Q: The target is a bacterial cysteine methyltransferase: MSFFKEVYRVVKKIPKGKVLSYGQVAAMLGNPRAARQVGWALNGLQKSEKGMTETPWWRVVNKVGYLSIRGDDPTVKFLQRELLEKEGIKVSEEMVVDMDVYGWRQ

The starting nanobody, numbered sequentially along its chain, is: QVQLQESGGGLVQAGGSLRLSCAASGSSFSKIIFGWYRQAPGKQRELVAVISGDRTESADSVKGRFTISRDNAKNTVYLQMDSLRPEDTAVYYCNAIIPTPRITEYWGQGTQVTVSS

In silico complex, binder last:
Amino acid sequence: MSFFKEVYRVVKKIPKGKVLSYGQVAAMLGNPRAARQVGWALNGLQKSEKGMTETPWWRVVNKVGYLSIRGDDPTVKFLQRELLEKEGIKVSEEMVVDMDVYGWRQ
Amino acid sequence: QVQLQESGGGLVQAGGSLRLSCAASGSSFSKIIFGWYRQAPGKQRELVAVISGDRTESADSVKGRFTISRDNAKNTVYLQMDSLRPEDTAVYYCNAIIPTPRITEYWGQGTQVTVSS
């Protein structure tokens, strides 16, 4: 199974209302140094409506809780916030999620 | 389904102003992420401004000159364009993203803005 498919499999397990960091996803795959590659896999999902809906990419944030998906596209950042807030996750004005409150303890 | 209709484009002299409107019809307006994009001939389409709730972001090239806003009662998003320059000449497109229940994206047909010197 490709690394991207393994990323999607792990991300699909994140419960509604919880988040993981890119590094936590990478560690769950046995490759804790692959956080950047996890980001690449999730950015690929934005190419199709089906991919964007079926894999909960919005539940992945950086290690301090910042919404860092595609850092130069504020439309995607606003979309991620809307999806997290609909799940009851509070997002600060600085686009940060409280990892102590919403972090998934696998 | 959401349908987007832009209006307000036209010919304007450098230093002038235009206000673009994008009327959205169909579903509820309040949770839609609206954007304005533009495309000049031979160039890639680029983000101009985006609005989600009360929060906005604009491209660096238009900051201080263009303002995105919305009127939820009229289901309309606006782009106020001030201090227009010839390089702002492009087709301007309205974009809408509905986050739930499925992420869906809609585009308007575009409106031409031409800024003459």
């Amino acid at each position: 199974m490709s690394f991207f498919k393994e990323v999607y499999r792990v991300v699909k397990k994140i419960p509604k209302g919880k988040v993981l960091s890119y590094g936590q996803v990478a560690a769950m795959l046995g490759n804790p140094r692959a956080a950047r590659q996890v980001g690449w896999a999730l950015n690929g999902l934005q190419k199709s409506e089906k991919g964007m809906t079926e894999t909960p990419w919005w539940r992945v944030v950086n290690k301090v809780g910042y919404l860092s998906i595609r850092g130069d596209d504020p439309t995607v950042k606003f979309l991620q916030r809307e999806l997290l807030e609909k799940e009851g996750i509070k997002v600060s004005e600085e686009m940060v999620v409280d990892m102590d409150v919403y972090g998934w303890r696998q | 389904q959401v349908q987007l209709q832009e209006s307000g484009g036209g010919l304007v002299q450098a230093g002038g102003s235009l206000r673009l409107s994008c009327a959205a019809s169909g579903s509820s307006f309040s949770k839609i992420i609206f954007g304005w994009y533009r495309q000049a001939p031979g160039k890639q389409r680029e983000l101009v401004a985006v609005i989600s709730g009360d929060r906005t972001e604009s491209a660096d090239s238009v900051k201080g000159r263009f303002t995105i806003s919305r009127d939820n009662a009229k289901n309309t998003v606006y782009l106020q364009m001030d201090s227009l320059r010839p390089e702002d000449t492009a087709v301007y497109y309205c974009n809408a993203i509905i986050p739930t229940p499925r992420i869906t994206e809609y585009w308007g047909q575009g409106t031409q803005v031409t800024v003459s010197s």

A: All structures and binding outcomes here are computational predictions, and none has been measured.

Q: The first round changes the binder's S to K at position 52, P to I at 99 and R to L at 102. What happens?

A: The variant is predicted to bind far worse. In the starting design, our reference, S52 in CDR2 hydrogen-bonds to target R81 and E82. In CDR3, P99 rests against target L79, E82 and L83, and R102 against target T53. The variant has no reliable pose, so its new contacts are unknown.

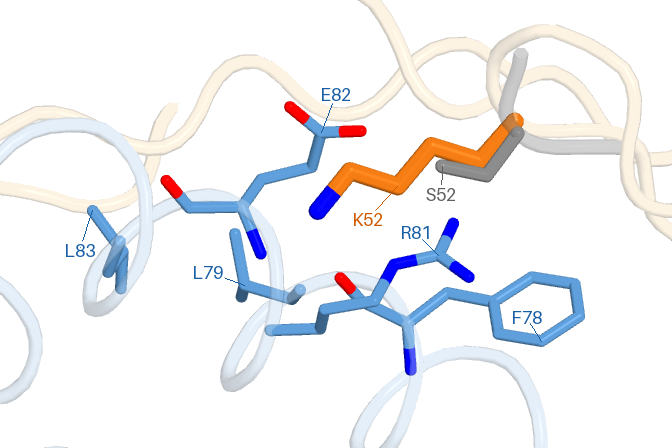
S to K at position 52, overlaid on the earlier pose, with the old side chain gray, the new one orange and target residues including R81 and E82 blue. In every panel, a dashed line is a polar contact in that particular model; the text goes by what most predictions agree on, which may be fewer bonds.

Q: What about R to Y at position 55, T to P at 56 and R to Q at 102?

A: These are expected to reduce affinity sharply. Binder R55 lies against target F78 and R81, while T56 only grazes F78. Tyrosine would remove a positive charge beside R81, but proline may distort CDR2. With no dependable pose, the cause stays open.

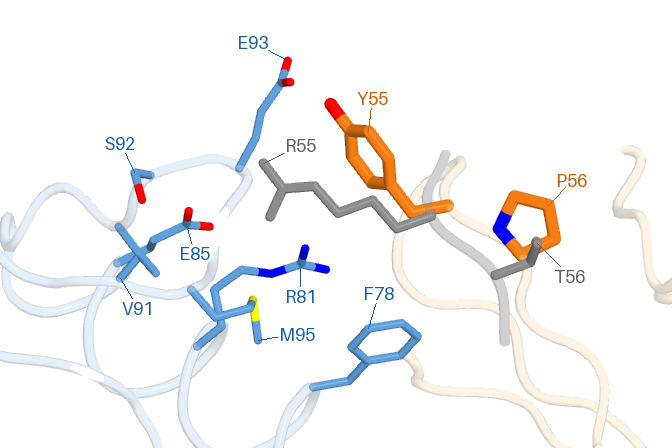
R to Y at position 55 and T to P at 56, overlaid on the earlier pose near target F78 and R81.

Q: And R to Q at position 55, T to A at 56 and P to Y at 99?

A: This is a much poorer predicted binder. Binder Q55 stays against target F78 and hydrogen-bonds to R81, and A56 remains peripheral. Y99 keeps proline's contacts, reaches target K86 and hydrogen-bonds to E82, while binder E105 gains a salt bridge to target K47. These apparently favorable contacts do not explain the loss.

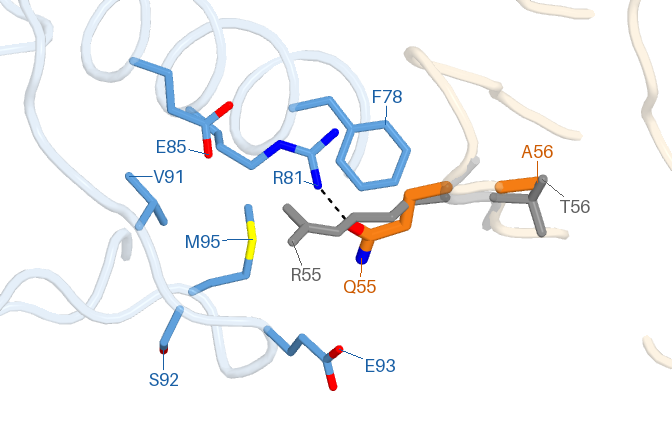
R to Q at position 55 and T to A at 56, near target F78, R81 and E85.

Q: How do S to Y at position 52, P to R at 99 and T to R at 104 fare?

A: They are expected to hurt badly. Bulky side chains replace three compact ones, including T104, which touches target E49. Crowding is plausible, but the variant cannot be placed with confidence.

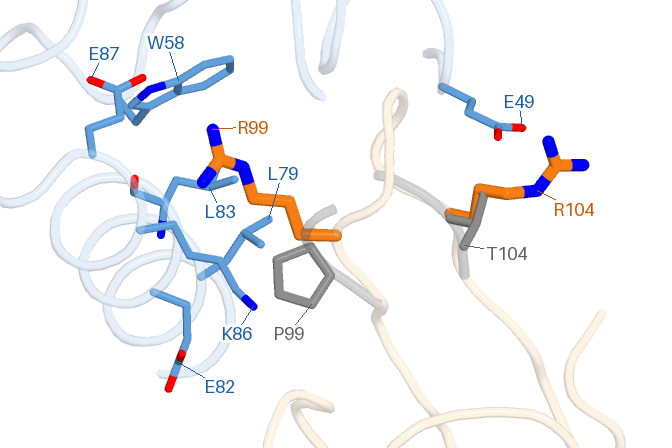
P to R at position 99 and T to R at 104, overlaid on the earlier pose near target E49, E82 and L83.

Q: What comes of I to T at position 51, P to E at 99 and I to R at 103?

A: Binding is predicted to be far worse. Binder I51 hardly meets the target, but I103 nestles among target M52, W57, L79 and L83. Charges at 99 and 103 may suit that greasy surface poorly, though the new pose is uncertain.

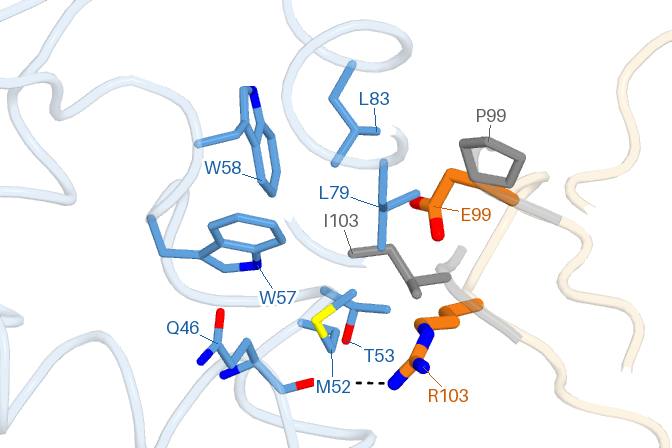
I to R at position 103 and P to E at 99, with target M52, W57, L79 and L83.

Q: Suppose the mutations are I to E at position 33, T to S at 56 and P to G at 99?

A: A large drop in affinity is expected. I33 in CDR1 covers target F78, L79 and E82, so glutamate would bring a negative charge beside two hydrophobic residues and an acid. Glycine may also loosen CDR3. No trustworthy pose confirms either idea.

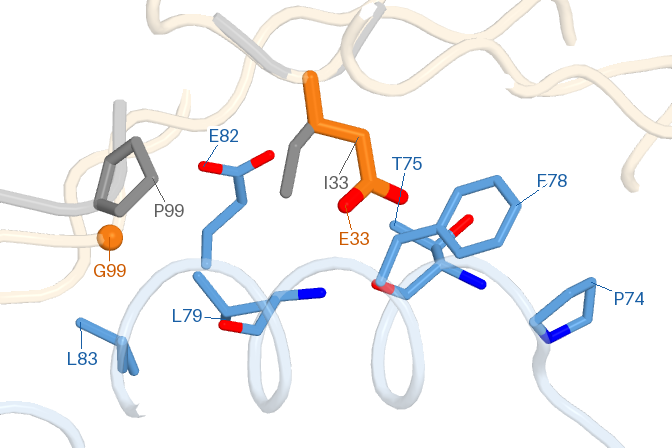
I to E at position 33 and P to G at 99, overlaid on the earlier pose near target F78, L79 and E82.

Q: What about I to L at position 32 with S to K at 52?

A: The pair is predicted to bind much worse. Binder I32 has no stable target contact but could support CDR1, and lysine may not fit where serine bonds to target R81 and E82 in this reference. The modelled complex is too uncertain to tell.

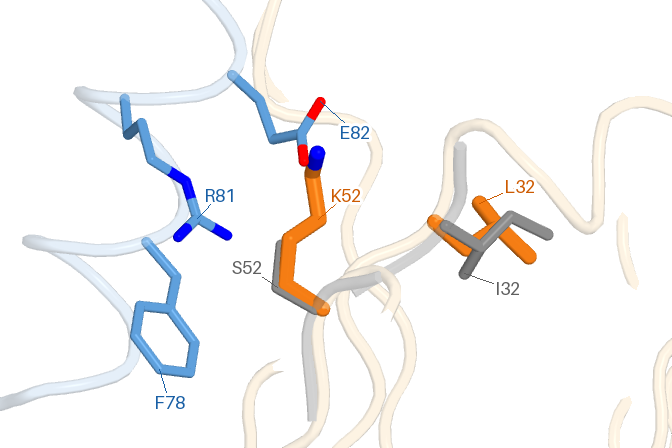
S to K at position 52 and I to L at 32, overlaid on the earlier pose near target F78, R81 and E82.

Q: And I to H at position 97, P to L at 99 and T to I at 100?

A: These are expected to hurt greatly. Binder I97 and P99 both lean on target L79, while T100 skims L83 and K86. A more polar histidine may suit that leucine less well, but no convincing pose emerges.

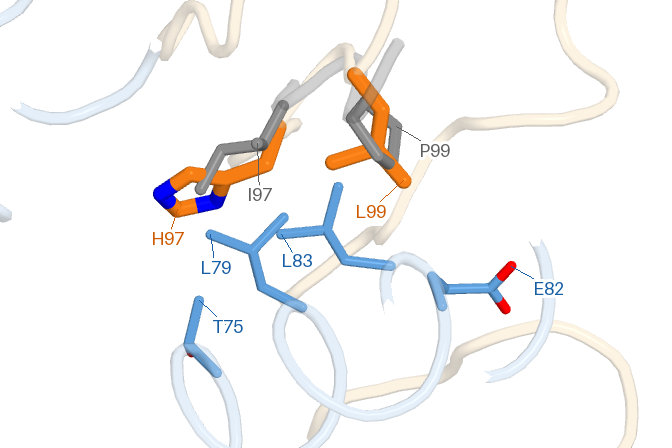
P to L at position 99 and I to H at 97, with target T75, L79, E82 and L83.

Q: How about S to K at position 52, R to L at 102 and I to G at 103?

A: That makes a far poorer predicted binder, so the starting design remains the reference. Glycine removes the side chain lying against target M52, W57, L79 and L83, perhaps with nothing to compensate. Where the new residues sit is unresolved.

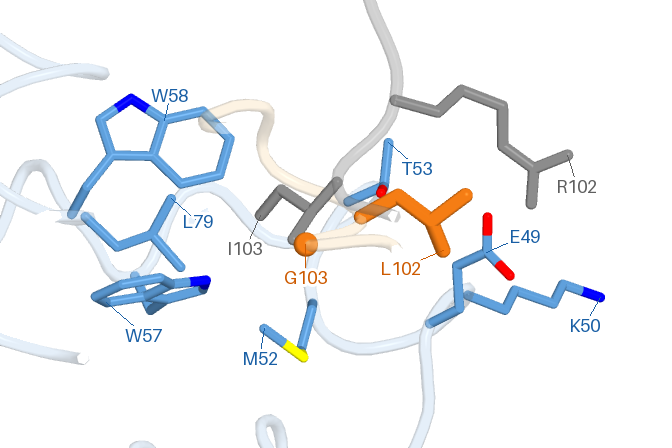
I to G at position 103 and R to L at 102, overlaid on the earlier pose near target M52, T53 and W57.

Q: What do I to G at position 103, T to E at 104 and E to R at 105 do?

A: They are expected to enhance affinity, and all three enter the reference. Binder E105 has no steady partner, whereas R105 forms a salt bridge with target D73 and a hydrogen bond to T75. Framework Y37 also bonds to target D73. Meanwhile, G103 gives up nearly all of isoleucine's contacts, and E104 lets go of target E49. The new polar contacts may outweigh those losses, although no mutation is isolated.

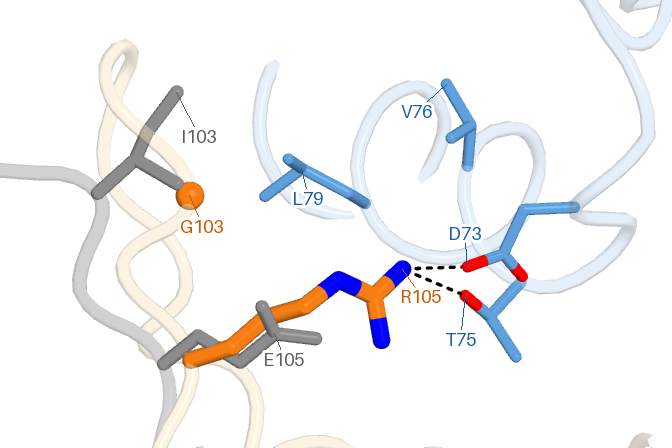
I to G at position 103 and E to R at 105, with the old binder overlaid on the new pose near target D73, T75 and L79.

Q: What about I to L at position 33, V to A at 50 and I to V at 97?

A: This variant is predicted to bind worse. Binder L33 keeps target F78 and L79 but loses E82, framework A50 trades target T75 for P74, and V97 only brushes target L79. Trimming or reshaping these hydrophobic side chains probably loosens the fit against the helix.

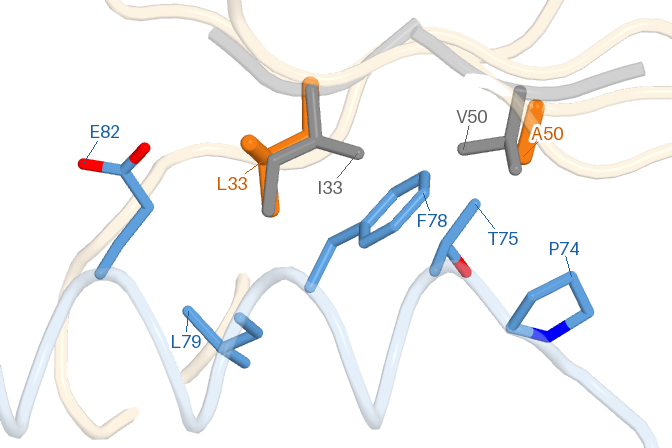
I to L at position 33 and V to A at 50, with target P74, F78, L79 and E82.

Q: And G to P at position 53 with P to I at 99?

A: This is a better predicted binder and becomes the reference. Binder P53, like glycine, hardly reaches target E82, and I99 keeps the contact with E82 and the backbone hydrogen bond to target K86. Binder E57 gains a salt bridge to target R81. The local contacts explain little, so altered loop shape is one possibility.

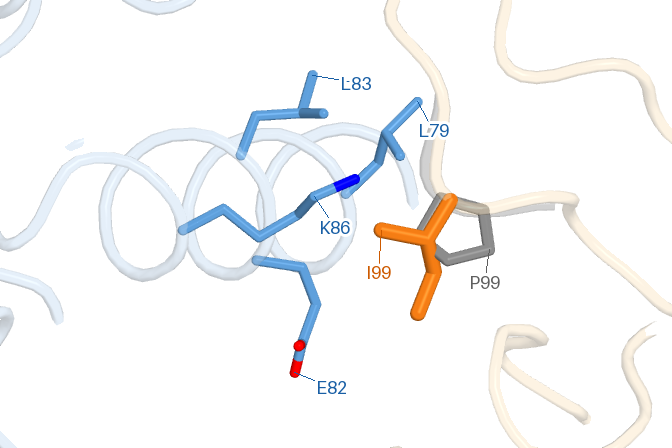
P to I at position 99, with target L79, E82, L83 and K86.

Q: How do I to K at position 33, G to S at 103 and R to F at 105 turn out?

A: They are expected to reduce affinity greatly. Phenylalanine cannot reproduce arginine's bonds to target D73 and T75, and lysine puts a charge beside target F78 and L79. Either could matter, but without a credible pose, neither these effects nor serine's can be traced.

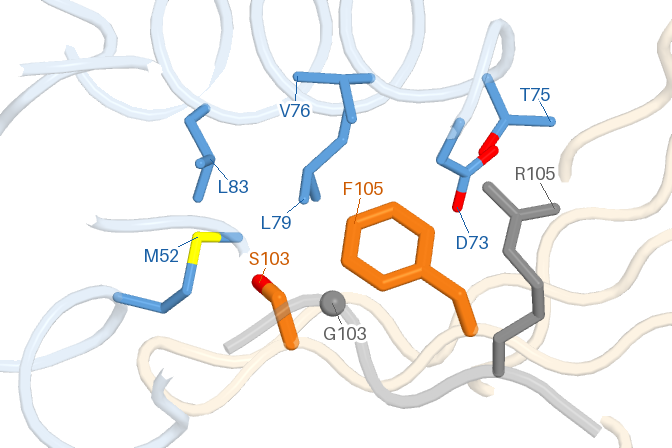
R to F at position 105 and G to S at 103, with target D73, T75 and L79.

Q: What follows from R to G at position 55, P to L at 101 and R to L at 102?

A: Predicted binding is far worse. Binder G55 loses arginine's contact with target R81 and its salt bridge to E85. L101 still touches target W58 but loses proline's backbone hydrogen bond to W57. L102 meets target E49 and T53 but gives up a salt bridge to E49. Together, these lost polar links may account for the decline.

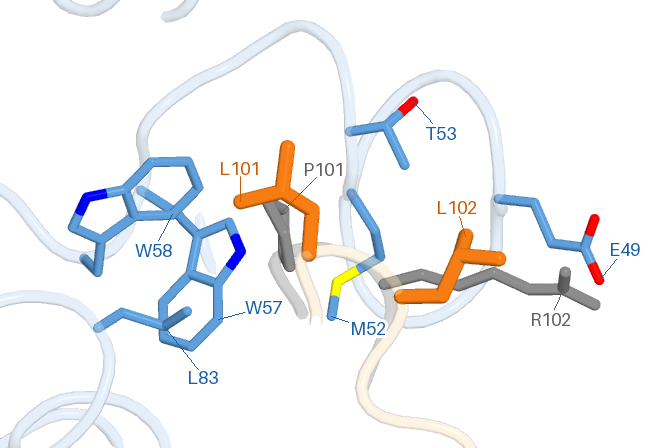
P to L at position 101 and R to L at 102, with target E49, T53, W57 and W58.

Q: What about P to G at position 53, I to P at 99 and R to E at 105?

A: These reversions are expected to hurt severely. Binder G53 has no lasting contact, and P99 keeps the bond to target K86 but leaves E82. E105 loses the bonds to target D73 and T75. The drop exceeds the earlier gain from positions 53 and 99, suggesting that arginine at 105 matters, plausibly because glutamate repels D73.

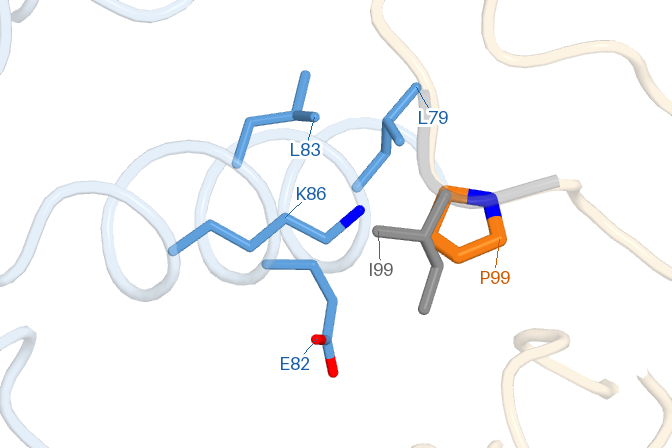
I to P at position 99, with target L79, E82, L83 and K86.

Q: And S to K at position 52, P to G at 53 and R to L at 102?

A: The variant is predicted to bind better and takes over as the reference. Binder S52 by now only grazes target R81 and E82, whereas K52 lies along F78 and forms a salt bridge with E82. G53 has no steady contact, and L102 stays against target E49 without the salt bridge. Lysine appears in three earlier losing variants, so it may help only once CDR3 has changed and serine's hydrogen bonds are gone.

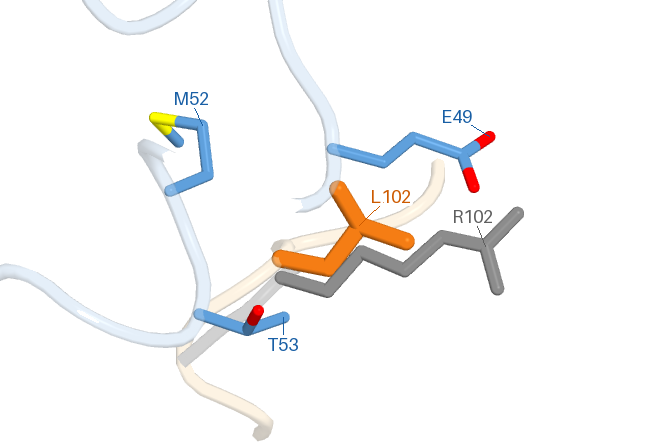
R to L at position 102, with target E49, M52 and T53.

Q: How about I to R at position 51, I to R at 97 and L to F at 102?

A: This is a much poorer predicted binder. Binder I97 now sits against target T75, L102 meets E49, and I51 scarcely touches F78. Arginines might disrupt the interface or the nanobody's own packing, but the pose is too doubtful to say.

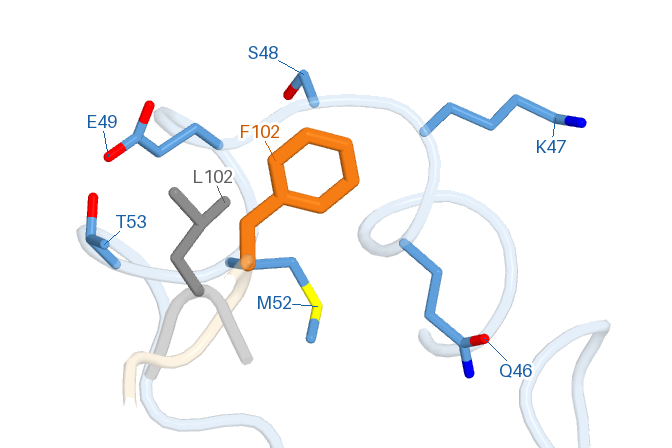
L to F at position 102, with target E49, M52 and T53.

Q: What happens with R to N at position 55, I to Y at 98 and L to E at 102?

A: They are expected to reduce affinity, so the reference stands. Binder N55 retains target F78 and R81 but loses the salt bridge to E85, and Y98 stays marginal. E102 gains a hydrogen bond to target T53 but sits against the acidic E49. Poorer charge matching is a plausible cause.

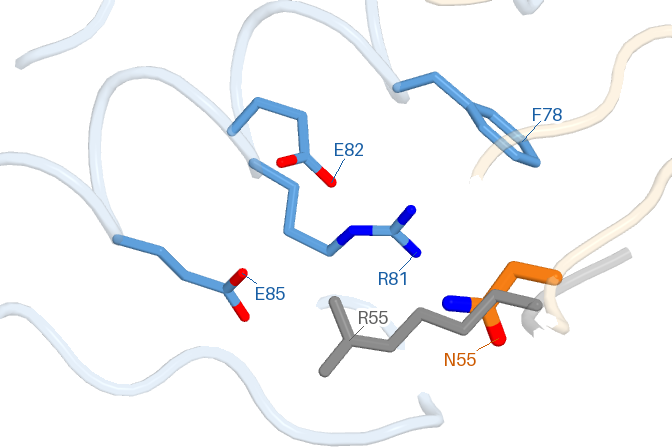
R to N at position 55, with target F78, R81, E82 and E85.

Q: Which design is best overall?

A: The one from round sixteen, predicted to bind far better than the start, with a confidently modelled interface: QVQLQESGGGLVQAGGSLRLSCAASGSSFSKIIFGWYRQAPGKQRELVAVIKGDRTESADSVKGRFTISRDNAKNTVYLQMDSLRPEDTAVYYCNAIIITPLGERYWGQGTQVTVSS

It carries K52, I99, L102, G103, E104 and R105. The first three are exactly the mutations of round one, so the same set is expected to hurt or help depending on positions 103 to 105.

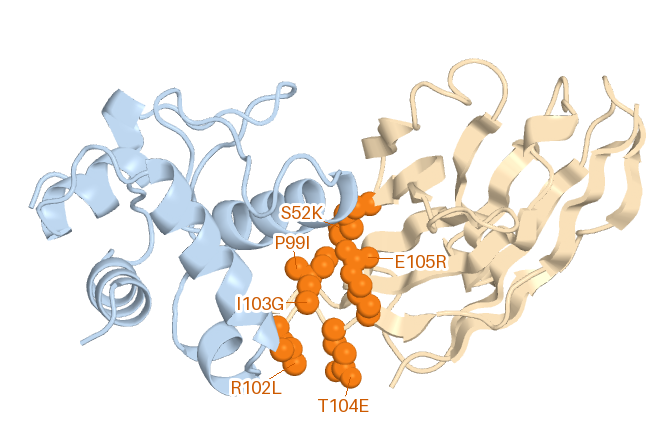
The final complex, with the target pale blue, the binder pale orange and side chains that differ from the start as orange spheres.

Q: So what does this target want from a binder?

A: The predictions favor hydrophobic cover along the target helix bearing P74, T75, F78 and L79, supplied by binder I33, L47, V50, I97 and I99. Around it they favor positive side chains: K52 for target E82, R55 for target E85, and R105, which joins Y37 in hydrogen-bonding to target T75, near D73. Binder P101 holds target W57 and W58, while L102 touches target E49.

They disfavor combinations that put charges at binder positions 33 or 97, shrink 50 and 97, or remove arginine from 55 or 105. Because the mutations come in groups, these preferences are inferences, and each may depend on the surrounding loops.